# Editing a nanobody against a ribonuclease 3-like protein

The target is a ribonuclease 3-like protein from *Trifolium pratense*.

Target sequence: MRSTPTFTIFAIFLITILPHGHSSSPFSTALETLQKQLGYNFTSVSLLRRAMTHASFSQENNKAFSIVGATIIESTVSFNLISKYIDISAKELNHKLSLISNVDSSCAVDGINLGLHKVVRVSSKTNSSSTAVVCGAFRSIFAAIAIDTGNPCNAGNFFLNIHGGLDLGVYAAM

Starting nanobody, numbered sequentially along the chain: EVQLVESGGGVVQPGGSLRLSCVASRITSDMPAMAWYRQTPGNQRDWLATILYLGATRYADSVKGRFTVSRDNAKNTVYLQMNSLRPEDTALYYCRDSSNDYWGQGTLVTVSS

A model of the two together, with the target as the first chain:
Amino acid sequence: MRSTPTFTIFAIFLITILPHGHSSSPFSTALETLQKQLGYNFTSVSLLRRAMTHASFSQENNKAFSIVGATIIESTVSFNLISKYIDISAKELNHKLSLISNVDSSCAVDGINLGLHKVVRVSSKTNSSSTAVVCGAFRSIFAAIAIDTGNPCNAGNFFLNIHGGLDLGVYAAM
Amino acid sequence: EVQLVESGGGVVQPGGSLRLSCVASRITSDMPAMAWYRQTPGNQRDWLATILYLGATRYADSVKGRFTVSRDNAKNTVYLQMNSLRPEDTALYYCRDSSNDYWGQGTLVTVSS
């Protein structure tokens, strides 16, 4: 009697809060693999968990993170381009920024290359492979790194390493 | 401290092929992003290709379809297969551990008739 209702509620609560002694959860395992792919071990893994959570899945989700991440990517790319090509025209700079910011042809491609379509949590009615979902998750990674480190510039370097085609590290390290 | 050593450079005729290797030693991490670059005299290093730890790749437009990057994580080695070589591919080729900003010393590729 005394252990049944309270214990059951406590056990359910423990299961939903203690989830996942984490070695058995597919999602927790996917986050560990993603950290290896990023080359970054989160101090607060909850930030990466939020980055990999679409708005269809939970109220605590990546929608705001994706906005911050997009800003980090554009700042990083524009700074790298003008540092390499000081005389770049505004027209050419805007054109290159529009290419890197394209959801379908750039952002989602980078996200697919990391396997984010297999990691991001979505509702049963949401396609985790859609370019909007994958791009949102991809952008959100860099917001998560920036928050975890306190350093948006550092987060931008992780984007450059994954995306390729830019040489930011050469300018900083050489 | 990671050390990167490139090899496989040489002289080839236009249309020929070369395979470059980059062997990493003294590894302290998984090297999540490895890349190939090249440099011609008087110019900055140009990015060619990136390969991620699980094998996903990206290529610069100038080499897409002709160059293939691959990696063998058990051997800590990254490869660049270069096919259909052109005279403009003549350059010093560098391997880079992009995550830690380590560079090899480079290997020279000369494409000339």

Every structure and ranking here comes from computation, and none from measurement.

## Round 1: A56F/S98L

The pair A56F/S98L ranks far worse than the starting design and is dropped. Originally, the binder's A56 in CDR2 rests against target N113, while S98 in CDR3 lies against target N161 and hydrogen-bonds to it through the backbone. The variant cannot be placed on the target with confidence. Two small side chains have become bulky, so crowding is plausible, though either edit could be responsible.

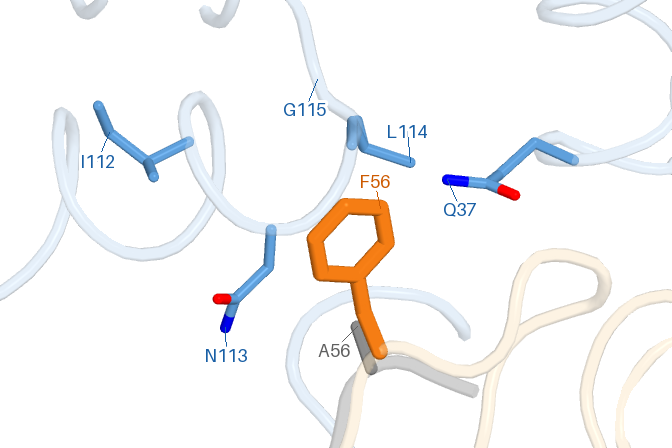
A56F is shown near target Q37, N113 and L114, with the old side chain gray, the new one orange and target residues blue. Throughout, dashed lines are the polar contacts of just the one model drawn; the description keeps to bonds found in a majority of the models.

## Round 2: P32L/S99K

With P32L/S99K the design ranks worse, and the starting sequence stays. Proline 32 in CDR1 touches target Q37, L38 and G39, where a helix gives way to a loop, but leucine keeps only G39. In CDR3, lysine trades serine's faint contact with target N161 for packing against G39. That gain may not make up for the narrower CDR1 contact.

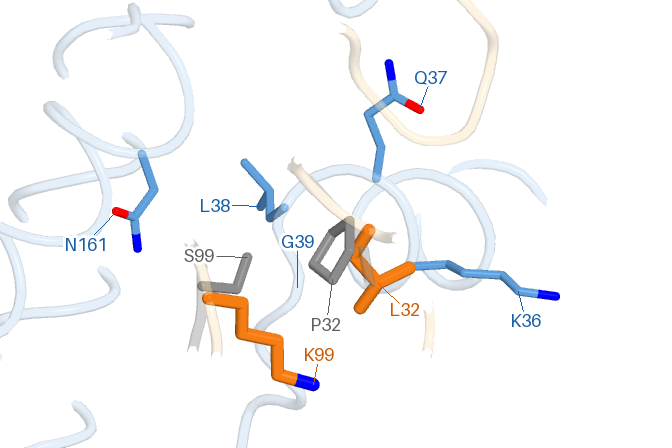
P32L/S99K is shown with target Q37, L38, G39 and N161.

## Round 3: A33I/Y53P

A33I/Y53P ranks far better and becomes the best design so far. In CDR1, isoleucine keeps alanine's contact with target N161 and offers more nonpolar surface. In CDR2, tyrosine has no consistent partner, whereas proline settles against target Q37 and may also stiffen the loop.

The nanobody shifts on the target, and its P32 leaves target L38 and G39. The gain may therefore reflect a different overall fit, and neither edit can be credited alone.

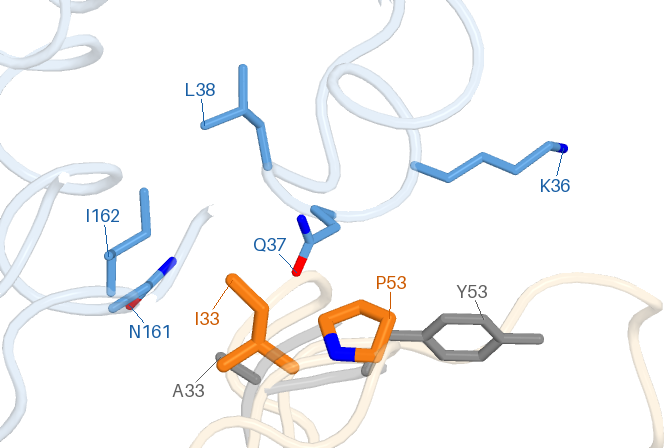
A33I/Y53P is shown with target Q37, L38, N161 and I162.

## Round 4: P53G/L54Q

P53G/L54Q ranks worse than the best design so far and is set aside. The binder's P53 and L54 both lie against target Q37. Glycine only grazes that residue, and glutamine brushes target Q37, N113, L114 and G115 without settling on any. Exchanging two nonpolar side chains for a flexible backbone and a polar amide appears to loosen this part of CDR2.

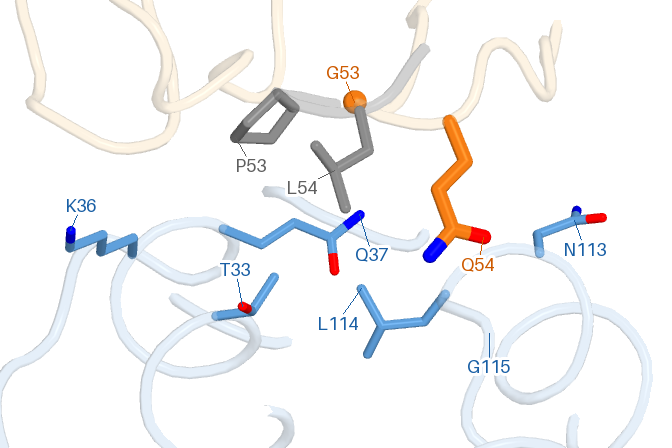
P53G/L54Q is shown with target Q37, N113, L114 and G115.

## Round 5: P53E/S99V

After P53E/S99V the ranking is about level, so the round 3 design stays. Glutamate replaces proline's packing on target Q37 with glancing contacts to K36 and Q37, and makes no salt bridge to the lysine. Meanwhile, the binder's V99 rests on target G39, and its P32 gains contact with target Q37. Gains in CDR1 and CDR3 may offset a loss in CDR2.

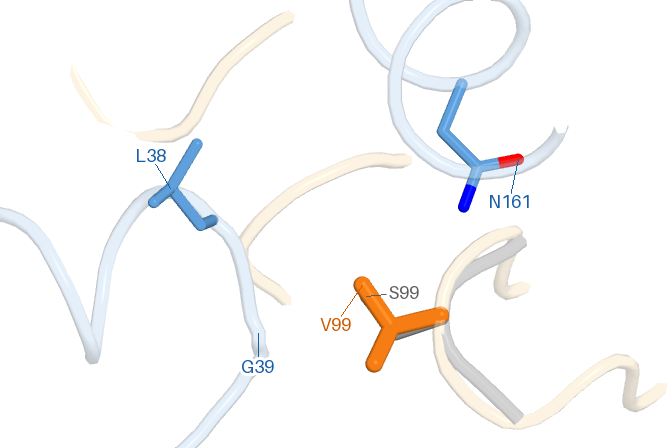
S99V is shown with target L38, G39 and N161.

## Round 6: P53D/L54K

The P53D/L54K variant ranks far worse and is discarded. Both CDR2 residues that cover target Q37 become charged, and no reliable pose emerges. Charged groups are costly to remove from water, and a neutral glutamine offers no countercharge, which may explain the decline.

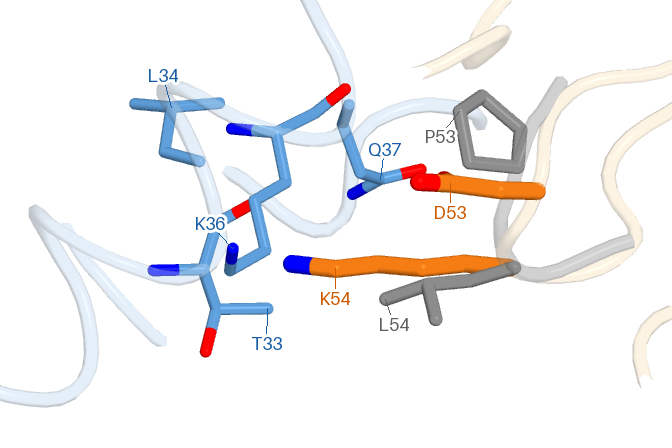
P53D/L54K is overlaid on the earlier design's pose beside target T33, K36 and Q37.

## Round 7: T50V/S98A

T50V/S98A ranks about the same as the best design so far and is not adopted. Threonine 50 in CDR2 skims target N161, I162 and G164, while the similarly shaped, nonpolar valine sits against G164. Elsewhere, the binder's R58 loses its salt bridge to target D110, perhaps cancelling any benefit.

Alanine 98 retains both the packing and the hydrogen bond with target N161. That bond uses the binder's backbone, so it does not require the serine hydroxyl.

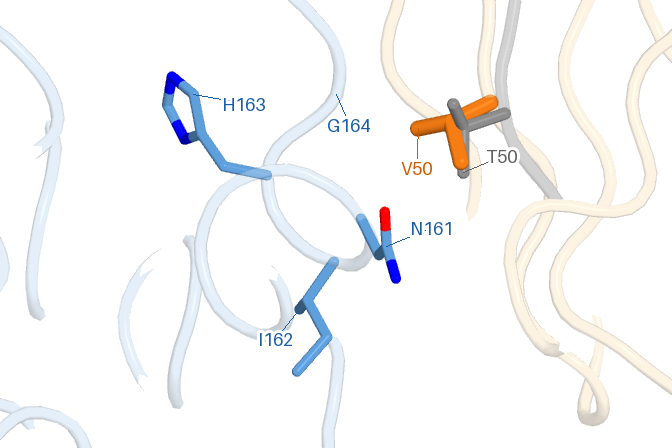
T50V is shown with target N161, I162, H163 and G164.

## Round 8: L52I/L54F

L52I/L54F ranks far worse, and both CDR2 leucines stay. Isoleucine 52 keeps the contact with target L114 and adds Q37, while phenylalanine 54 keeps target Q37 and adds T33. These contacts do not explain the result. Branching near the backbone or a rigid ring might fit less comfortably, but touching more of the target evidently does not ensure a better ranking.

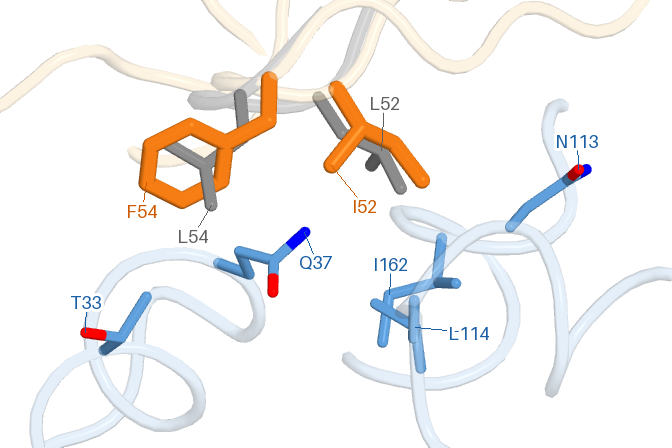
L52I/L54F is shown with target T33, Q37 and L114.

## Round 9: L52E/S98K

With L52E/S98K the design ranks far worse, and neither edit is kept. Beforehand, the binder's L52 meets target L114 and its S98 fits against target N161; afterward, the placement is uncertain. A carboxylate is a poor partner for leucine, and lysine may be too long for the space serine occupies. Either could account for the loss.

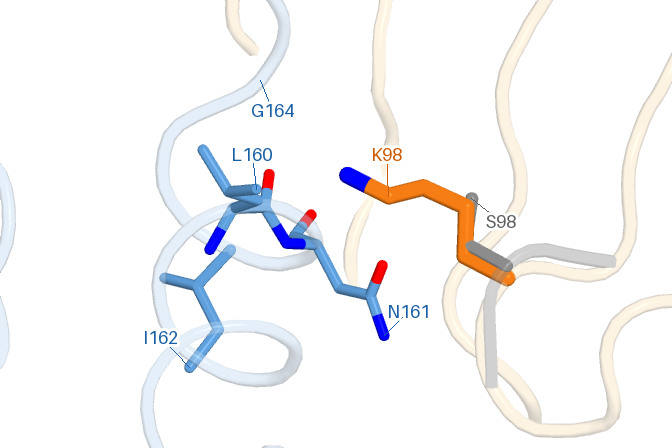
S98K is overlaid on the earlier design's pose beside target L160, N161 and I162.

## Round 10: L52Y/R58Q

The combination L52Y/R58Q ranks far worse and is dropped. In the best design so far, R58 of CDR2 forms a salt bridge with target D110, lies against target H163 and hydrogen-bonds to it, including to its backbone. Glutamine lacks arginine's charge and reach, while tyrosine 52 brings a large ring to where leucine meets target L114. The variant has no dependable pose, so both explanations are inferences.

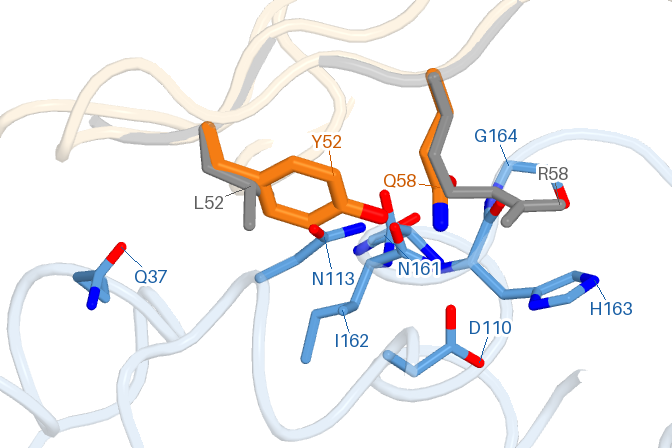
L52Y/R58Q is overlaid on the earlier design's pose beside target D110, N113, I162 and H163.

## Round 11: L52N/T57L

L52N/T57L ranks far worse, leaving the round 3 design in place. Asparagine puts a polar amide where the binder's L52 touches target L114. Further along CDR2, leucine replaces a threonine that only brushes target N113. The new contacts cannot be modelled reliably. Loss of leucine's fit at 52 is a reasonable suspect, although the edit at 57 may contribute.

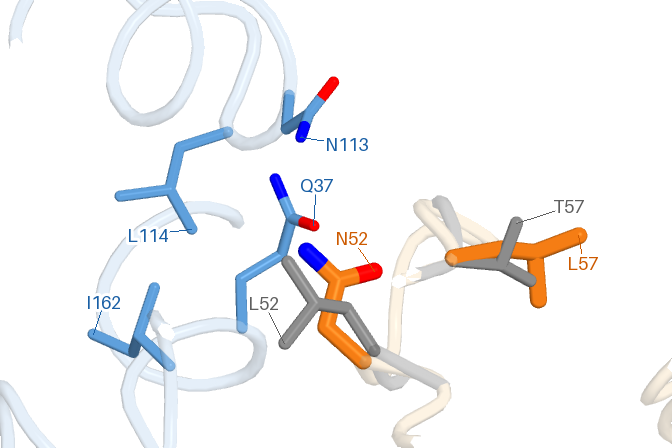
L52N/T57L is overlaid on the earlier design's pose beside target N113, L114 and I162.

## Round 12: P32G/A56G

P32G/A56G ranks better, and both edits join A33I/Y53P in the best design so far. Position 32 of CDR1 has no consistent target contact before or after. In CDR2, glycine 56 touches target N113 more lightly than alanine does.

The gains appear at neighboring residues: the backbone of the binder's L54 now hydrogen-bonds to target Q37, and that of T57 to target N113. The binder's D61 also no longer sits near the like charge of target D167. Glycine's small size and conformational freedom may let the loops settle more favorably, though the two edits are not separated.

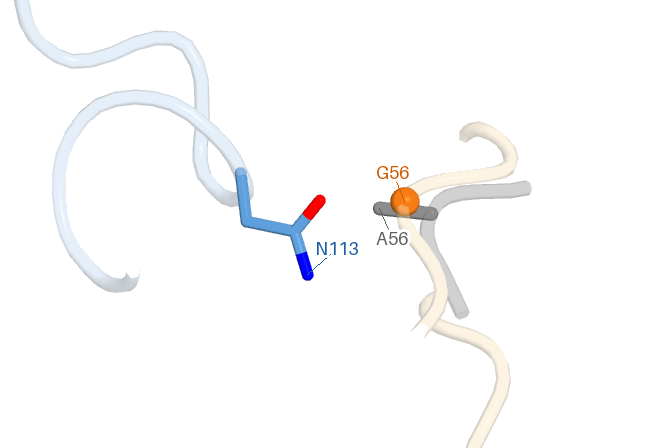
A56G is shown with target N113.

## Round 13: I33A/S98A

Against the round 12 design, I33A/S98A ranks far worse and is not retained. The binder's I33 packs against target N161 and I162, whereas alanine scarcely reaches N161. Alanine 98 still touches target N161 but loses the backbone hydrogen bond.

Since S98A is tolerated in round 7, the loss of isoleucine's bulk is the likelier cause. That round has a different background and partner edit, however, so the comparison is only suggestive.

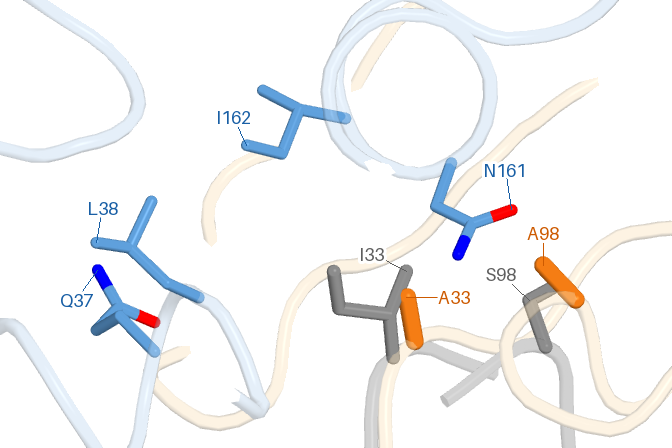
I33A/S98A is shown with target Q37, L38, N161 and I162.

## Round 14: L52E/R58Q

The L52E/R58Q variant ranks far worse and is discarded. By now the binder's L52 nestles among target N113, L114 and I162, and its R58 engages target D110 and H163. The edits introduce a negative charge at a largely nonpolar patch and remove the positive partner of D110. Both seem unfavorable, and the prediction settles on no clear arrangement.

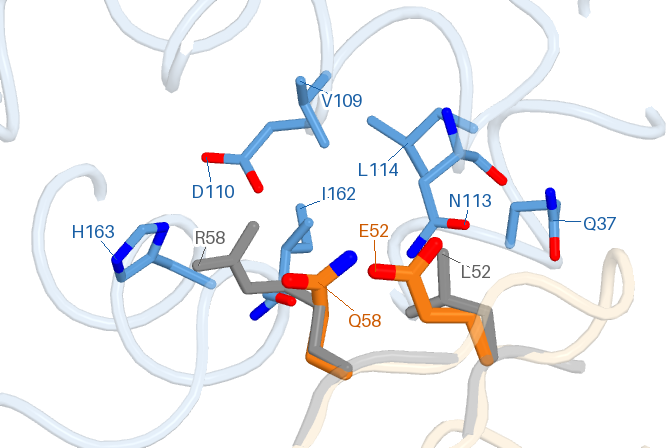
L52E/R58Q is overlaid on the earlier design's pose beside target D110, L114, I162 and H163.

## Round 15: L54V/R58Y

L54V/R58Y ranks far worse, so the best design so far is unchanged. Valine is shorter than the leucine that lies against target Q37, and its branching could disturb the backbone hydrogen bond there. Tyrosine might pack against target H163, but it cannot reproduce arginine's salt bridge to target D110. Without a trustworthy pose, these remain chemical expectations.

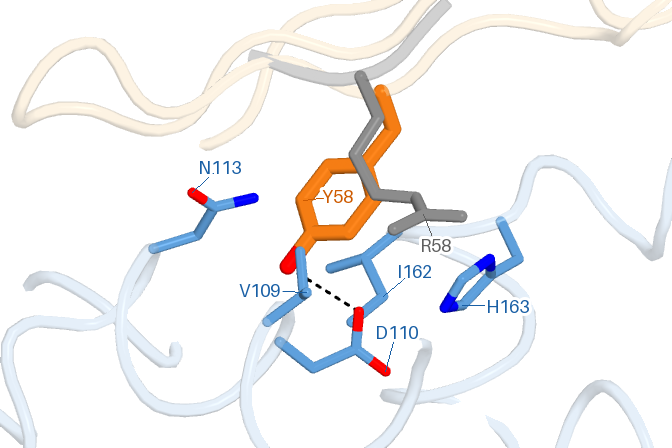
R58Y is shown with target V109, D110 and H163.

## Round 16: I33E/S99Q

With I33E/S99Q the design ranks far worse, and the pair is dropped. Glutamate places a charge where the binder's I33 covers target N161 and I162, and the variant's position on the target becomes uncertain. Serine 99 has only faint contacts with target G39 and N161 to lose. This points toward the CDR1 edit, without excluding an effect of the longer glutamine in CDR3.

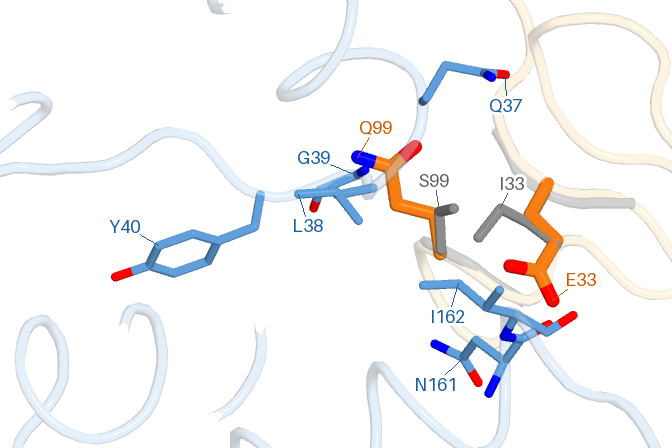
I33E/S99Q is overlaid on the earlier design's pose beside target L38, G39, N161 and I162.

## Round 17: P53E/S99K

P53E/S99K ranks far worse and is not carried forward. Glutamate 53 lies against target K36, whereas proline rests on Q37. Lysine 99 loses serine's light contacts with target G39 and N161, and the adjacent S98 loses its backbone hydrogen bond to N161.

P53E also appears in round 5, where the ranking holds alongside S99V. The difference may come from lysine disturbing CDR3, from the absence of valine's packing, or from the glycines introduced since.

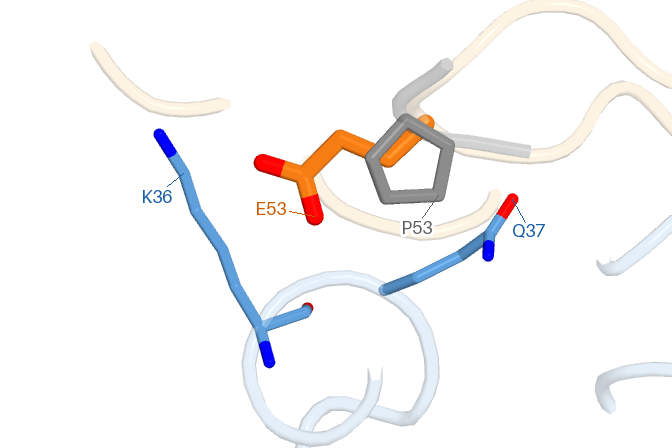
P53E is shown with target K36 and Q37.

## The final design

The best design overall comes from round 12. It carries P32G/A33I/Y53P/A56G, ranks far better than the start and has a confidently predicted interface.

Final sequence: EVQLVESGGGVVQPGGSLRLSCVASRITSDMGIMAWYRQTPGNQRDWLATILPLGGTRYADSVKGRFTVSRDNAKNTVYLQMNSLRPEDTALYYCRDSSNDYWGQGTLVTVSS

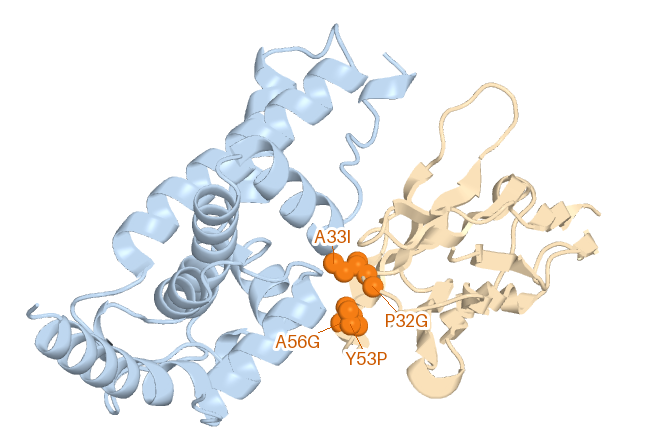
The final complex is shown with the target pale blue, the binder pale orange and the side chains that differ from the start as orange spheres.

## What this target wants from a binder

The predictions favor a nonpolar center of moderate size: the binder's I33 against target N161 and I162, L52 among target N113, L114 and I162, and P53 and L54 against target Q37. Shape appears to matter along with hydrophobicity. Every variant replacing either leucine ranks worse, even with another nonpolar residue, although each also carries a second edit.

Around that center, the favored design uses specific polar contacts. The binder's R58 pairs with target D110 and hydrogen-bonds to the backbone of target H163, and every variant lacking this arginine ranks far worse. The binder's D30 forms a salt bridge with target K36, and its framework W47 covers target G164 and G165, though no edit tests either position.

The binder's backbone also carries the modelled interface, with hydrogen bonds from L54, T57 and S98 to target Q37, N113 and N161, respectively. The predictions favor small residues alongside these contacts: glycine at 32 and 56, taken together, and serine at 98, where alanine is tolerated in one setting.

On the binder, they disfavor charge at 33, 52 or 54, lysine at 99, bulk at 56 or 98, and trimming I33 back to alanine. Because all edits come in pairs, these preferences are firmest where several different pairs agree, as at positions 52, 54 and 58.